# Replacements in a nanobody modelled against a DksA C4-type domain-containing protein

The target was a DksA C4-type domain-containing protein from Xanthomonadaceae, possibly a single domain of it: MGHNDHMDDNDGLAEFLIELLEGEHLDGAAAGITRRVIDRGLESLTDKQKFVFERDVMTTFGNATCDACENEIPMSEKAHALQNGGMCNYCWHMMEKLKNE

The starting binder was a nanobody (VHH), numbered sequentially along its chain: QVQLVESGGGSVQAGGSLRLSCAASGYTDNNYVIGWFRQAPGKEREGVAALKVLFGRTYYADSVKGRFTVSLDNAKNTVYLQMNSLKPEDTALYYCAAARAGFGNVFAPAAYKYWGQGTQVTVSA

The two are predicted to dock like this:
């Protein structure tokens, strides 16, 4: 039943963490700790590593507001926002439609 | 990989203007930010302006708002910092810096991975 030792995708959290790594937003200890969370879950971290993860990853990147409308970007949209310069999906869509017209 | 080349520094009298250039190469898409920083002797490096390339959004520190303008020339992959109404306190070594765009504080030097060599701006009273 419990096959999965990996982090569950919790409203896009895994995609967000993956994009932080692939987009080179993290380095050093923060990057290594984030890779471990993706692979083995938060509970695989020591207490010191959990502190670094919460401070340098989740707090630093987790309370983002949209670059255009200033609304909070929900977790499910954060990975895409990192690829689009910091916009929520609605504002990204509107800007893309105007750009292509 | 990513390379940044600044130019345009020099000496002017107070009230004058200068335009700095930052030519960027090495990014494969437009999802990056160019930040302008400055460092005066004995002081910490501080962010003054930034531009996120993808949609051309701009950011300014309060100390330069209304006097400095950042802009992009897509054809040349070059970001400009137009500095008007210069004051002696604007005297500093000016750097451009680049990173993938994201949520971070665009004025924090730690947010930027690539840095230019710096160009001197000197404003005489």
């Amino acid at each position: 039943m419990g096959h999965n030792d990996h982090m569950d995708d919790n409203d896009g959290l895994a995609e967000f963490l993956i994009e932080l790594l692939e987009g080179e937003h993290l380095d050093g200890a923060a990057a290594g700790i984030t890779r471990r969370v993706i692979d083995r879950g938060l509970e695989s971290l020591t207490d010191k590593q959990k502190f670094v993860f919460e401070r340098d990853v989740m707090t630093t990147f987790g309370n983002a507001t949209c670059d255009a409308c200033e609304n909070e970007i929900p977790m499910s949209e954060k990975a895409h926002a990192l690829q689009n310069g910091g916009m929520c999906n609605y504002c990204w869509h509107m800007m893309e439609k105007l750009k292509n017209e | 990989q990513v390379q940044l080349v600044e130019s345009g520094g020099g000496s002017v009298q107070a009230g004058g203007s200068l335009r700095l250039s930052c030519a960027a190469s090495g990014y494969t898409d437009n999802n990056y930010v160019i930040g302008w920083f400055r460092q005066a002797p004995g002081k910490e490096r501080e962010g003054v302006a930034a531009l996120k390339v993808l949609f051309g959004r701009t950011y300014y520190a309060d100390s330069v708002k209304g006097r400095f303008t950042v802009s992009l020339d897509n054809a040349k992959n070059t970001v400009y910092l137009q500095m008007n109404s210069l004051k002696p306190e604007d005297t500093a070594l000016y750097y451009c810096a680049a990173a993938r765009a994201g949520f971070g504080n665009v004025f924090a030097p730690a947010a930027y991975k690539y840095w230019g060599q710096g160009t001197q701006v000197t404003v005489s009273a």

All structures and binding outcomes here were computed, and none was measured.

## 1. p.Phe55Gly

In silico, p.Phe55Gly in the binder's CDR2 loop plainly lowered affinity relative to the parent sequence, the best design so far. The phenylalanine ring had rested against target Met87, Trp92 and Met95, whereas the variant could not be placed reliably. Glycine removed that hydrophobic surface and may also have loosened the loop. The replacement was dropped.

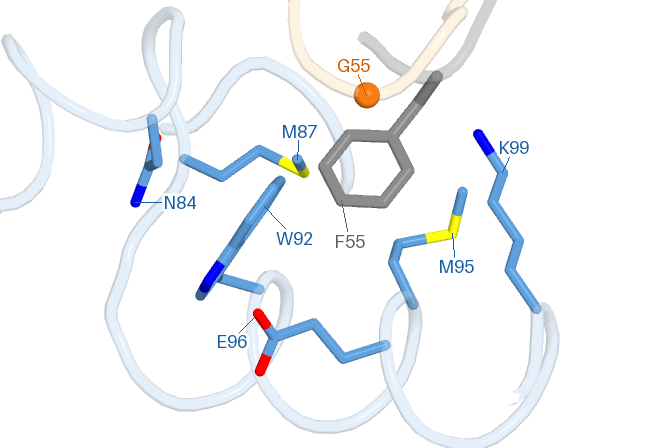
The p.Phe55Gly site beside target Met87, Trp92 and Met95, with the old side chain gray, the new one orange and target residues blue. Only one of the repeated predictions is pictured each time, with dashes for its possible hydrogen bonds; only those that persist from model to model count as bonds in the text.

## 2. p.Arg57Leu and p.Gly102Met

The pair p.Arg57Leu (CDR2) and p.Gly102Met (CDR3) was predicted to underperform the parent sequence. Binder Arg57 had formed a salt bridge with target Asp67 and a hydrogen bond to its backbone, neither possible for a leucine side chain. Binder Gly102 had grazed target His25, Leu82, Gly85 and Gly86. No dependable pose emerged to apportion the loss, and both replacements were discarded.

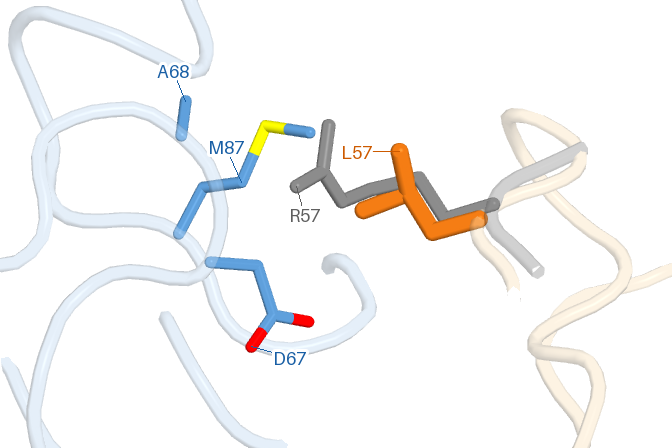
The p.Arg57Leu site with target Asp67, Ala68 and Met87.

## 3. p.Arg57Leu and p.Tyr114Asp

With p.Arg57Leu and the CDR3 replacement p.Tyr114Asp, the nanobody was predicted to bind more loosely. Binder Tyr114 had only brushed target Glu24, which an aspartate might repel. The binding geometry was again uncertain. Leucine was common to both setbacks but was never tested alone, and the parent sequence stood.

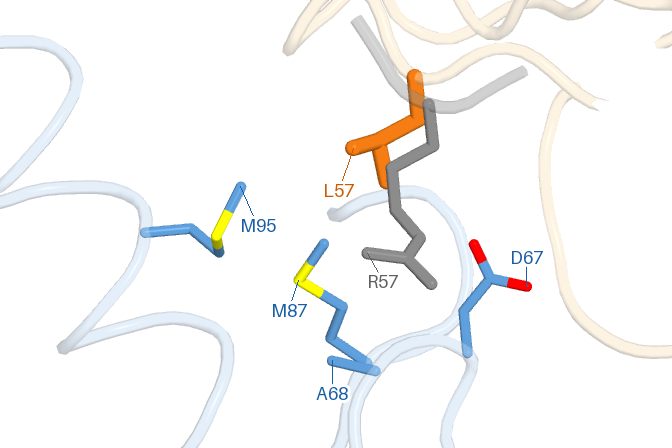
The p.Arg57Leu site with target Asp67, Ala68, Met87 and Met95.

## 4. p.Leu54Gln and p.Arg57Phe

The CDR2 variant carrying p.Leu54Gln and p.Arg57Phe was predicted to bind about as well as the parent sequence. Binder Leu54 had leaned on target Asn84, which glutamine hardly reached. Phe57 exchanged arginine's polar bonds for packing against target Asp67 and Ala68.

Binder Asn31 lost several contacts, while binder Asn105 gained a backbone hydrogen bond with target Thr60. The Arg57 salt bridge thus seemed dispensable here, perhaps offset by the new contacts. Neither replacement was kept.

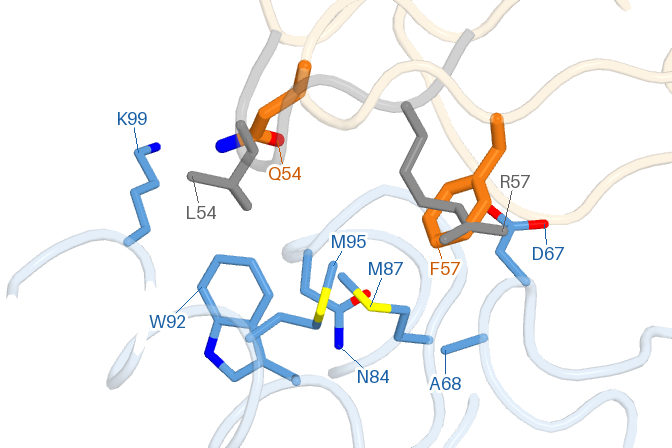
The p.Arg57Phe and p.Leu54Gln sites with target Asp67, Ala68 and Asn84.

## 5. p.Lys52Tyr

In silico, p.Lys52Tyr in CDR2 lowered affinity sharply. The binder's lysine had paired with the carboxylate of target Asp67 and donated a hydrogen bond to the backbone of target Gly85. The tyrosine variant had no convincing pose, suggesting that a bulky, neutral ring was a poor substitute for a flexible cation. Lysine was retained.

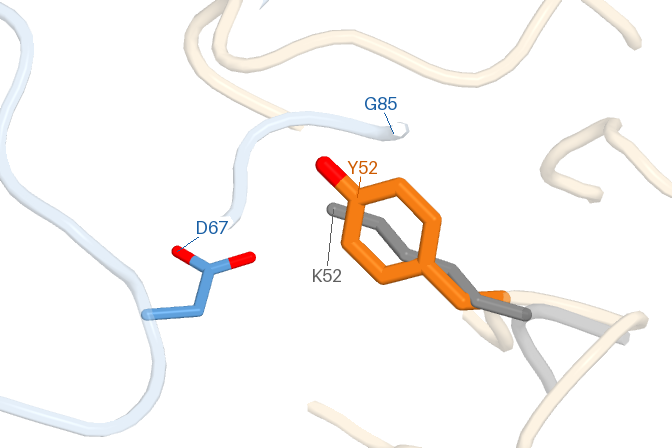
The p.Lys52Tyr site with target Asp67 and Gly85.

## 6. p.Phe55Asp and p.Arg100Asp

The combination of p.Phe55Asp (CDR2) and p.Arg100Asp (CDR3) was predicted to roughly match the parent sequence. Binder Phe55 gave up its hydrophobic patch and Arg100 its faint contact with target Gly23 and His25, and neither aspartate engaged the target consistently.

The nanobody shifted, bringing its Asn105 to target Thr60 and its Ala110 to target Asp56 and Thr60, while its Asn31 let go of target Leu82 and Gln83. The new CDR3 contacts may have compensated, so the ring lost in round 1 was not always essential. The pair was not adopted.

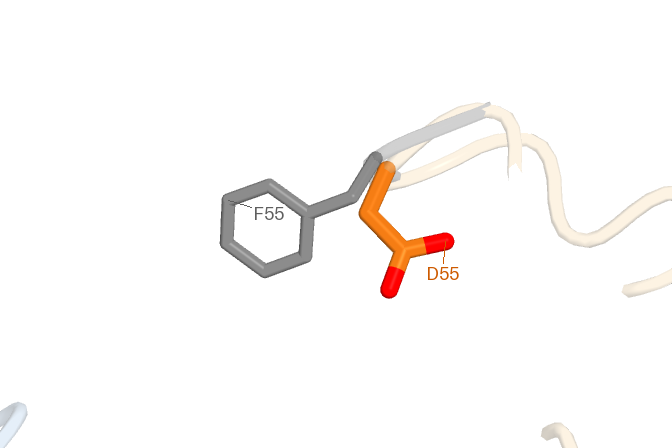
The p.Phe55Asp site, with the old binder laid onto the new pose and no target residue near enough to draw.

## 7. p.Asn31Gln

Compared with the parent sequence, the CDR1 variant p.Asn31Gln was predicted to bind far more tightly. The binder's asparagine had hydrogen-bonded to the backbone of target Leu82, Gln83 and Gly85. Glutamine, one methylene longer, simply lay against Gly85.

The pose moved: binder Phe55 left target Trp92 for Asp67 and Ala68, and binder Arg57 reached the Ala68 backbone. Binder Lys52 lost its bond to target Gly85, and Leu54 its packing on target Asn84. The gain probably came from this reseating, since position 31 itself gave up hydrogen bonds. The variant became the parent sequence.

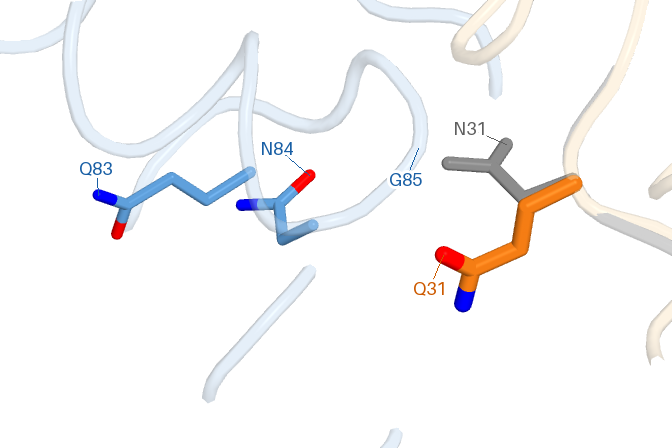
The p.Asn31Gln site with target Gln83, Asn84 and Gly85, the old binder laid onto the new pose.

## 8. p.Leu54Ile

In silico, p.Leu54Ile in CDR2 plainly reduced affinity. The binder's leucine had skimmed target Asp67, Gly85 and Met87, and isoleucine skimmed only Gly85. Farther away, binder Ala101 lost its packing against target Gly85, as did binder Asn105 and Ala108 against target Thr60. Branching closer to the backbone may have disturbed the fit, although the local contacts explained little. Leucine stayed.

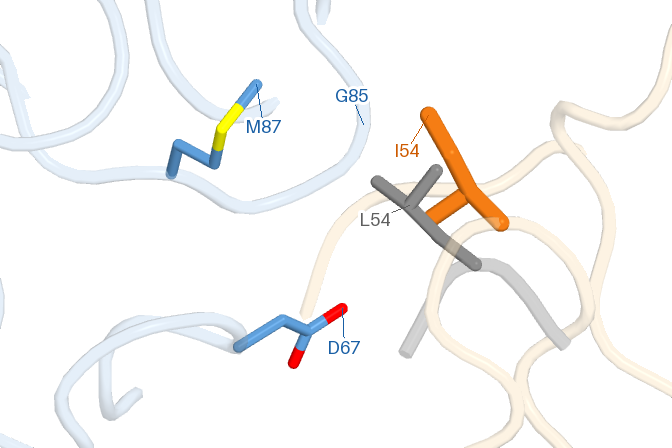
The p.Leu54Ile site with target Asp67, Gly85 and Met87.

## 9. p.Phe103Leu

The CDR3 replacement p.Phe103Leu was predicted to outperform the parent sequence. The binder's phenylalanine had occupied a largely hydrophobic site formed by target Phe16, Phe61, Ala64, Lys78, Ala81 and Leu82. Leucine kept these neighbours except for the phenylalanines, and binder Ala110 slipped off target Thr60. Lost contacts could not account for a gain, but a smaller aliphatic group may have fitted with less strain. It was carried forward.

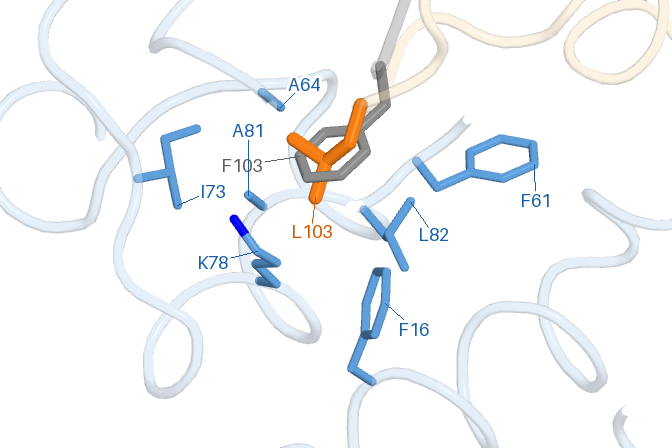
The p.Phe103Leu site among target Phe16, Phe61, Ala64, Lys78, Ala81 and Leu82.

## 10. p.Val33Tyr and p.Lys113Arg

With p.Val33Tyr (CDR1) and p.Lys113Arg (CDR3), the nanobody was predicted to grip the target more tightly. Binder Val33 had made no lasting contact, whereas tyrosine lay against target Asp67 and hydrogen-bonded to it. Arg113 preserved lysine's salt bridge and backbone hydrogen bond with target Glu24, and its broad guanidinium group also paired with target Asp27.

Binder Gln31 gained a hydrogen bond to the backbone of target Asn84. Both replacements suited these acidic surfaces, though their shares of the gain could not be separated, and both entered the parent sequence.

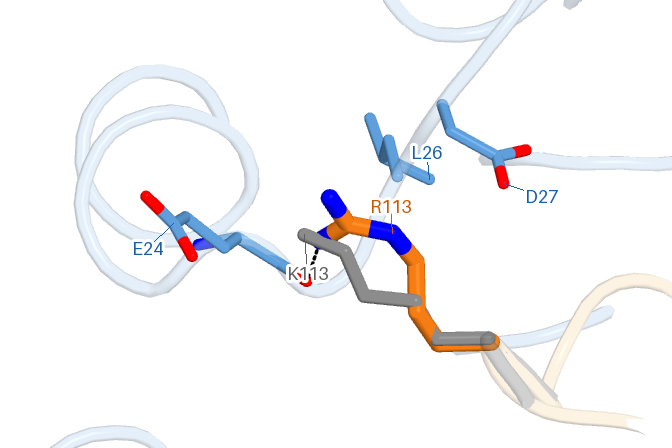
The p.Lys113Arg site with target Glu24, Leu26 and Asp27.

## 11. p.Gly102Pro

Against the parent sequence, the CDR3 variant p.Gly102Pro was predicted to bind more weakly. Proline pressed on target Leu82, Gly85 and Gly86, which the binder's glycine had only grazed. Meanwhile, binder Gln31 lost its bond to target Asn84, and binder Tyr33 and Ala101 lost packing. The loop seemed to need glycine's small size or backbone freedom, and proline was set aside.

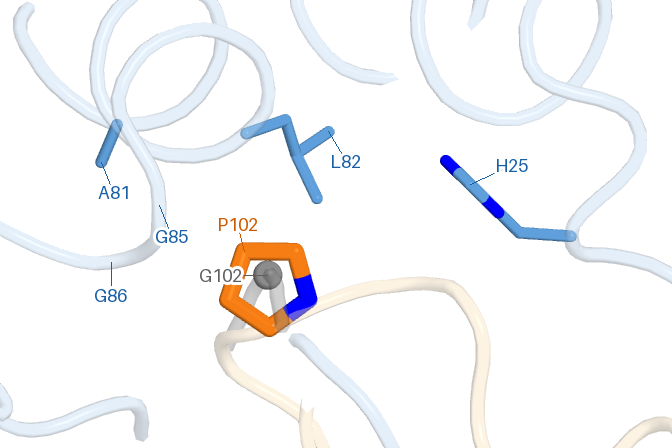
The p.Gly102Pro site with target Leu82, Gly85 and Gly86.

## 12. p.Gly104Ser

In silico, p.Gly104Ser in CDR3 plainly decreased affinity. Binder Gly104 had made glancing contact with target Thr60 and Phe61. Serine settled against Phe61, but the bond between binder Gln31 and target Asn84 disappeared. Even a small side chain may have nudged the loop away from this helical surface. Glycine was kept.

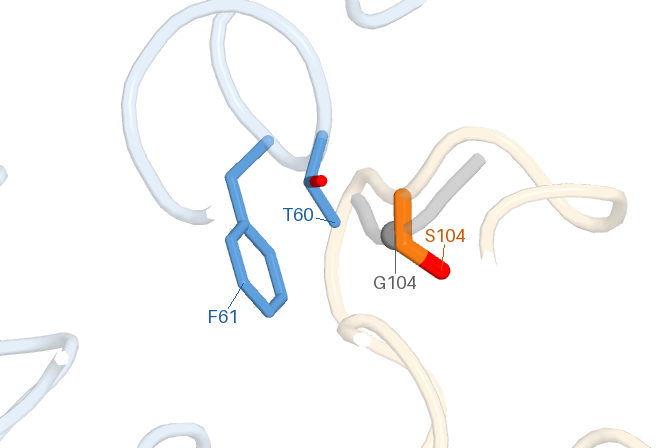
The p.Gly104Ser site with target Thr60 and Phe61.

## 13. p.Ala110Leu

The CDR3 replacement p.Ala110Leu was predicted to fall far short of the parent sequence. Both binder side chains rested on target Asp56, and the Gln31 bond to target Asn84 was again lost. These contacts hardly explained so large a drop, though extra nonpolar bulk beside a carboxylate could have crowded it or displaced its water. Alanine remained.

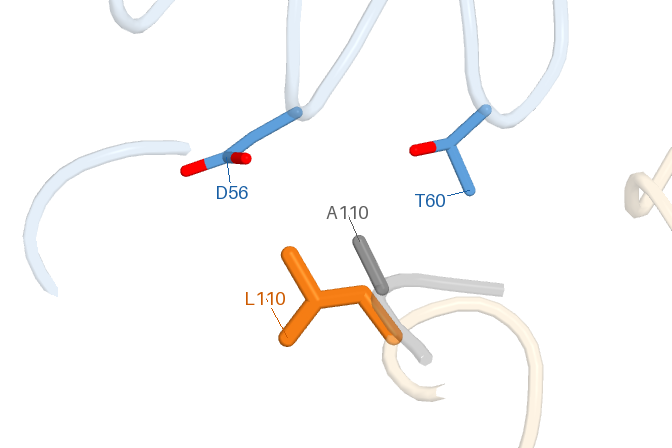
The p.Ala110Leu site with target Asp56 and Thr60.

## 14. p.Tyr33Lys and p.Arg57Tyr

With p.Tyr33Lys (CDR1) and p.Arg57Tyr (CDR2), binding was predicted to loosen. Despite its charge, binder Lys33 did not take over tyrosine's hold on target Asp67. Binder Arg57 had bonded to the backbone of target Asp67 and Ala68 and formed a salt bridge with target Glu70; Tyr57 merely lay against target Asp67 and Met87.

Binder Lys52, Phe55 and Tyr59 regained contacts seen in the starting design, apparently without making up the loss. Neither replacement could be blamed alone, and both were dropped.

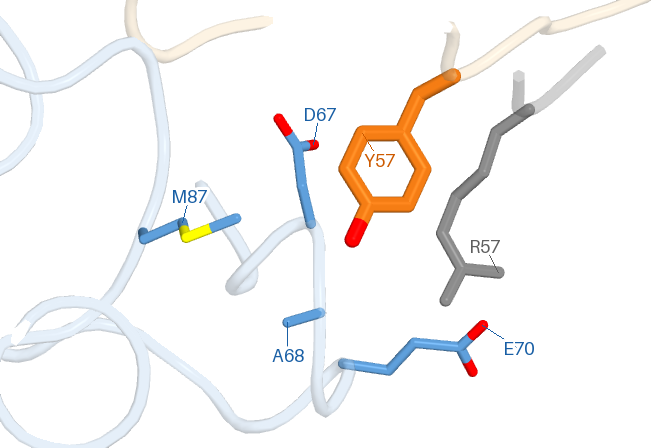
The p.Arg57Tyr site with target Asp67, Ala68, Glu70 and Met87.

## 15. p.Gly102Lys

Relative to the parent sequence, the CDR3 variant p.Gly102Lys was predicted to bind much more weakly. Lysine rested on target Gly85, previously just brushed by glycine, and found no acidic partner. Despite some new packing, binder Tyr33 lost its hold on target Asp67 and binder Gln31 its bond to target Asn84. Together with the proline and methionine variants, this suggested little room for a side chain. The parent sequence was unchanged.

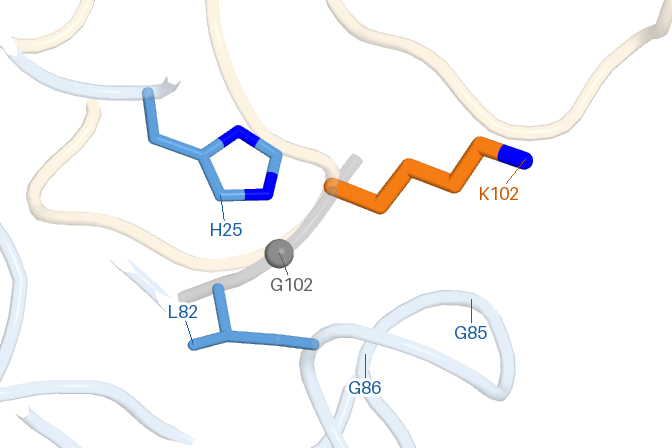
The p.Gly102Lys site with target His25, Leu82, Gly85 and Gly86.

## 16. p.Tyr33His and p.Gly104Trp

In silico, p.Tyr33His (CDR1) with p.Gly104Trp (CDR3) greatly lowered affinity. The shorter histidine scarcely reached target Asp67, forfeiting tyrosine's hydrogen bond. Tryptophan leaned on target Phe61, which glycine had only skimmed, while binder Arg113 lost its salt bridge with target Glu24. Crowding at position 104 would agree with the serine result, but either replacement could have contributed. Neither was retained.

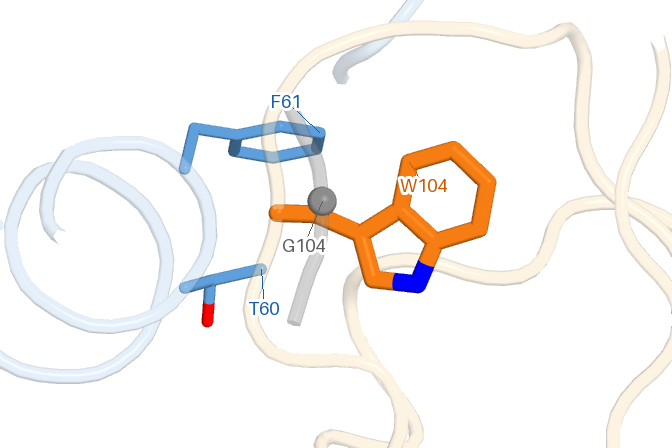
The p.Gly104Trp site with target Thr60 and Phe61.

## The resulting design and the target's preferences

The best design came from round 10 and carried p.Asn31Gln, p.Val33Tyr, p.Phe103Leu and p.Lys113Arg. It had a confidently modelled interface and was predicted to bind far better than the starting nanobody.

Its sequence was: QVQLVESGGGSVQAGGSLRLSCAASGYTDNQYYIGWFRQAPGKEREGVAALKVLFGRTYYADSVKGRFTVSLDNAKNTVYLQMNSLKPEDTALYYCAAARAGLGNVFAPAAYRYWGQGTQVTVSA

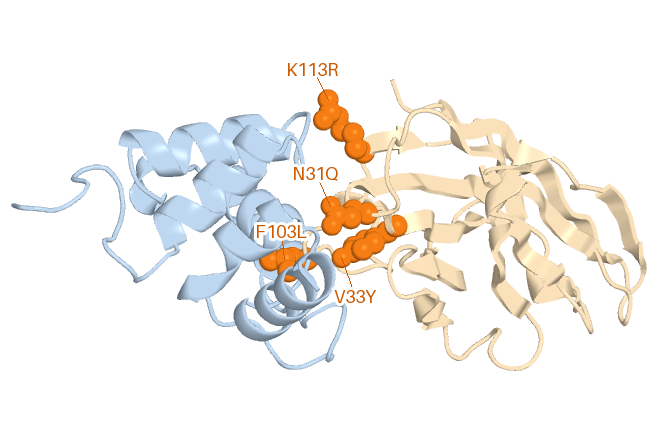
The final complex, with the target pale blue, the binder pale orange and side chains differing from the start as orange spheres.

The predictions favored cations and hydrogen-bond donors able to reach the target's acidic loops: binder Lys52 and Tyr33 at Asp67, Arg57 at Glu70, and Arg113 at Glu24 and Asp27. They also favored binder Gln31 beside the target Asn84 backbone, and leucine over phenylalanine at binder position 103, among target Ala64, Lys78, Ala81 and Leu82. Binder Phe55 covered target Asp67, Ala68 and Met87, while binder Asn105 and Ala108 rested on target Thr60.

Elsewhere, the predictions favored staying small, with glycine at binder positions 102 and 104 and alanine at 110, facing target Asp56. They argued against added bulk at those sites, and against tyrosine at binder position 52, isoleucine at 54 or glycine at 55. Extra local packing was no guarantee of better predicted binding when it cost polar bonds elsewhere in the interface.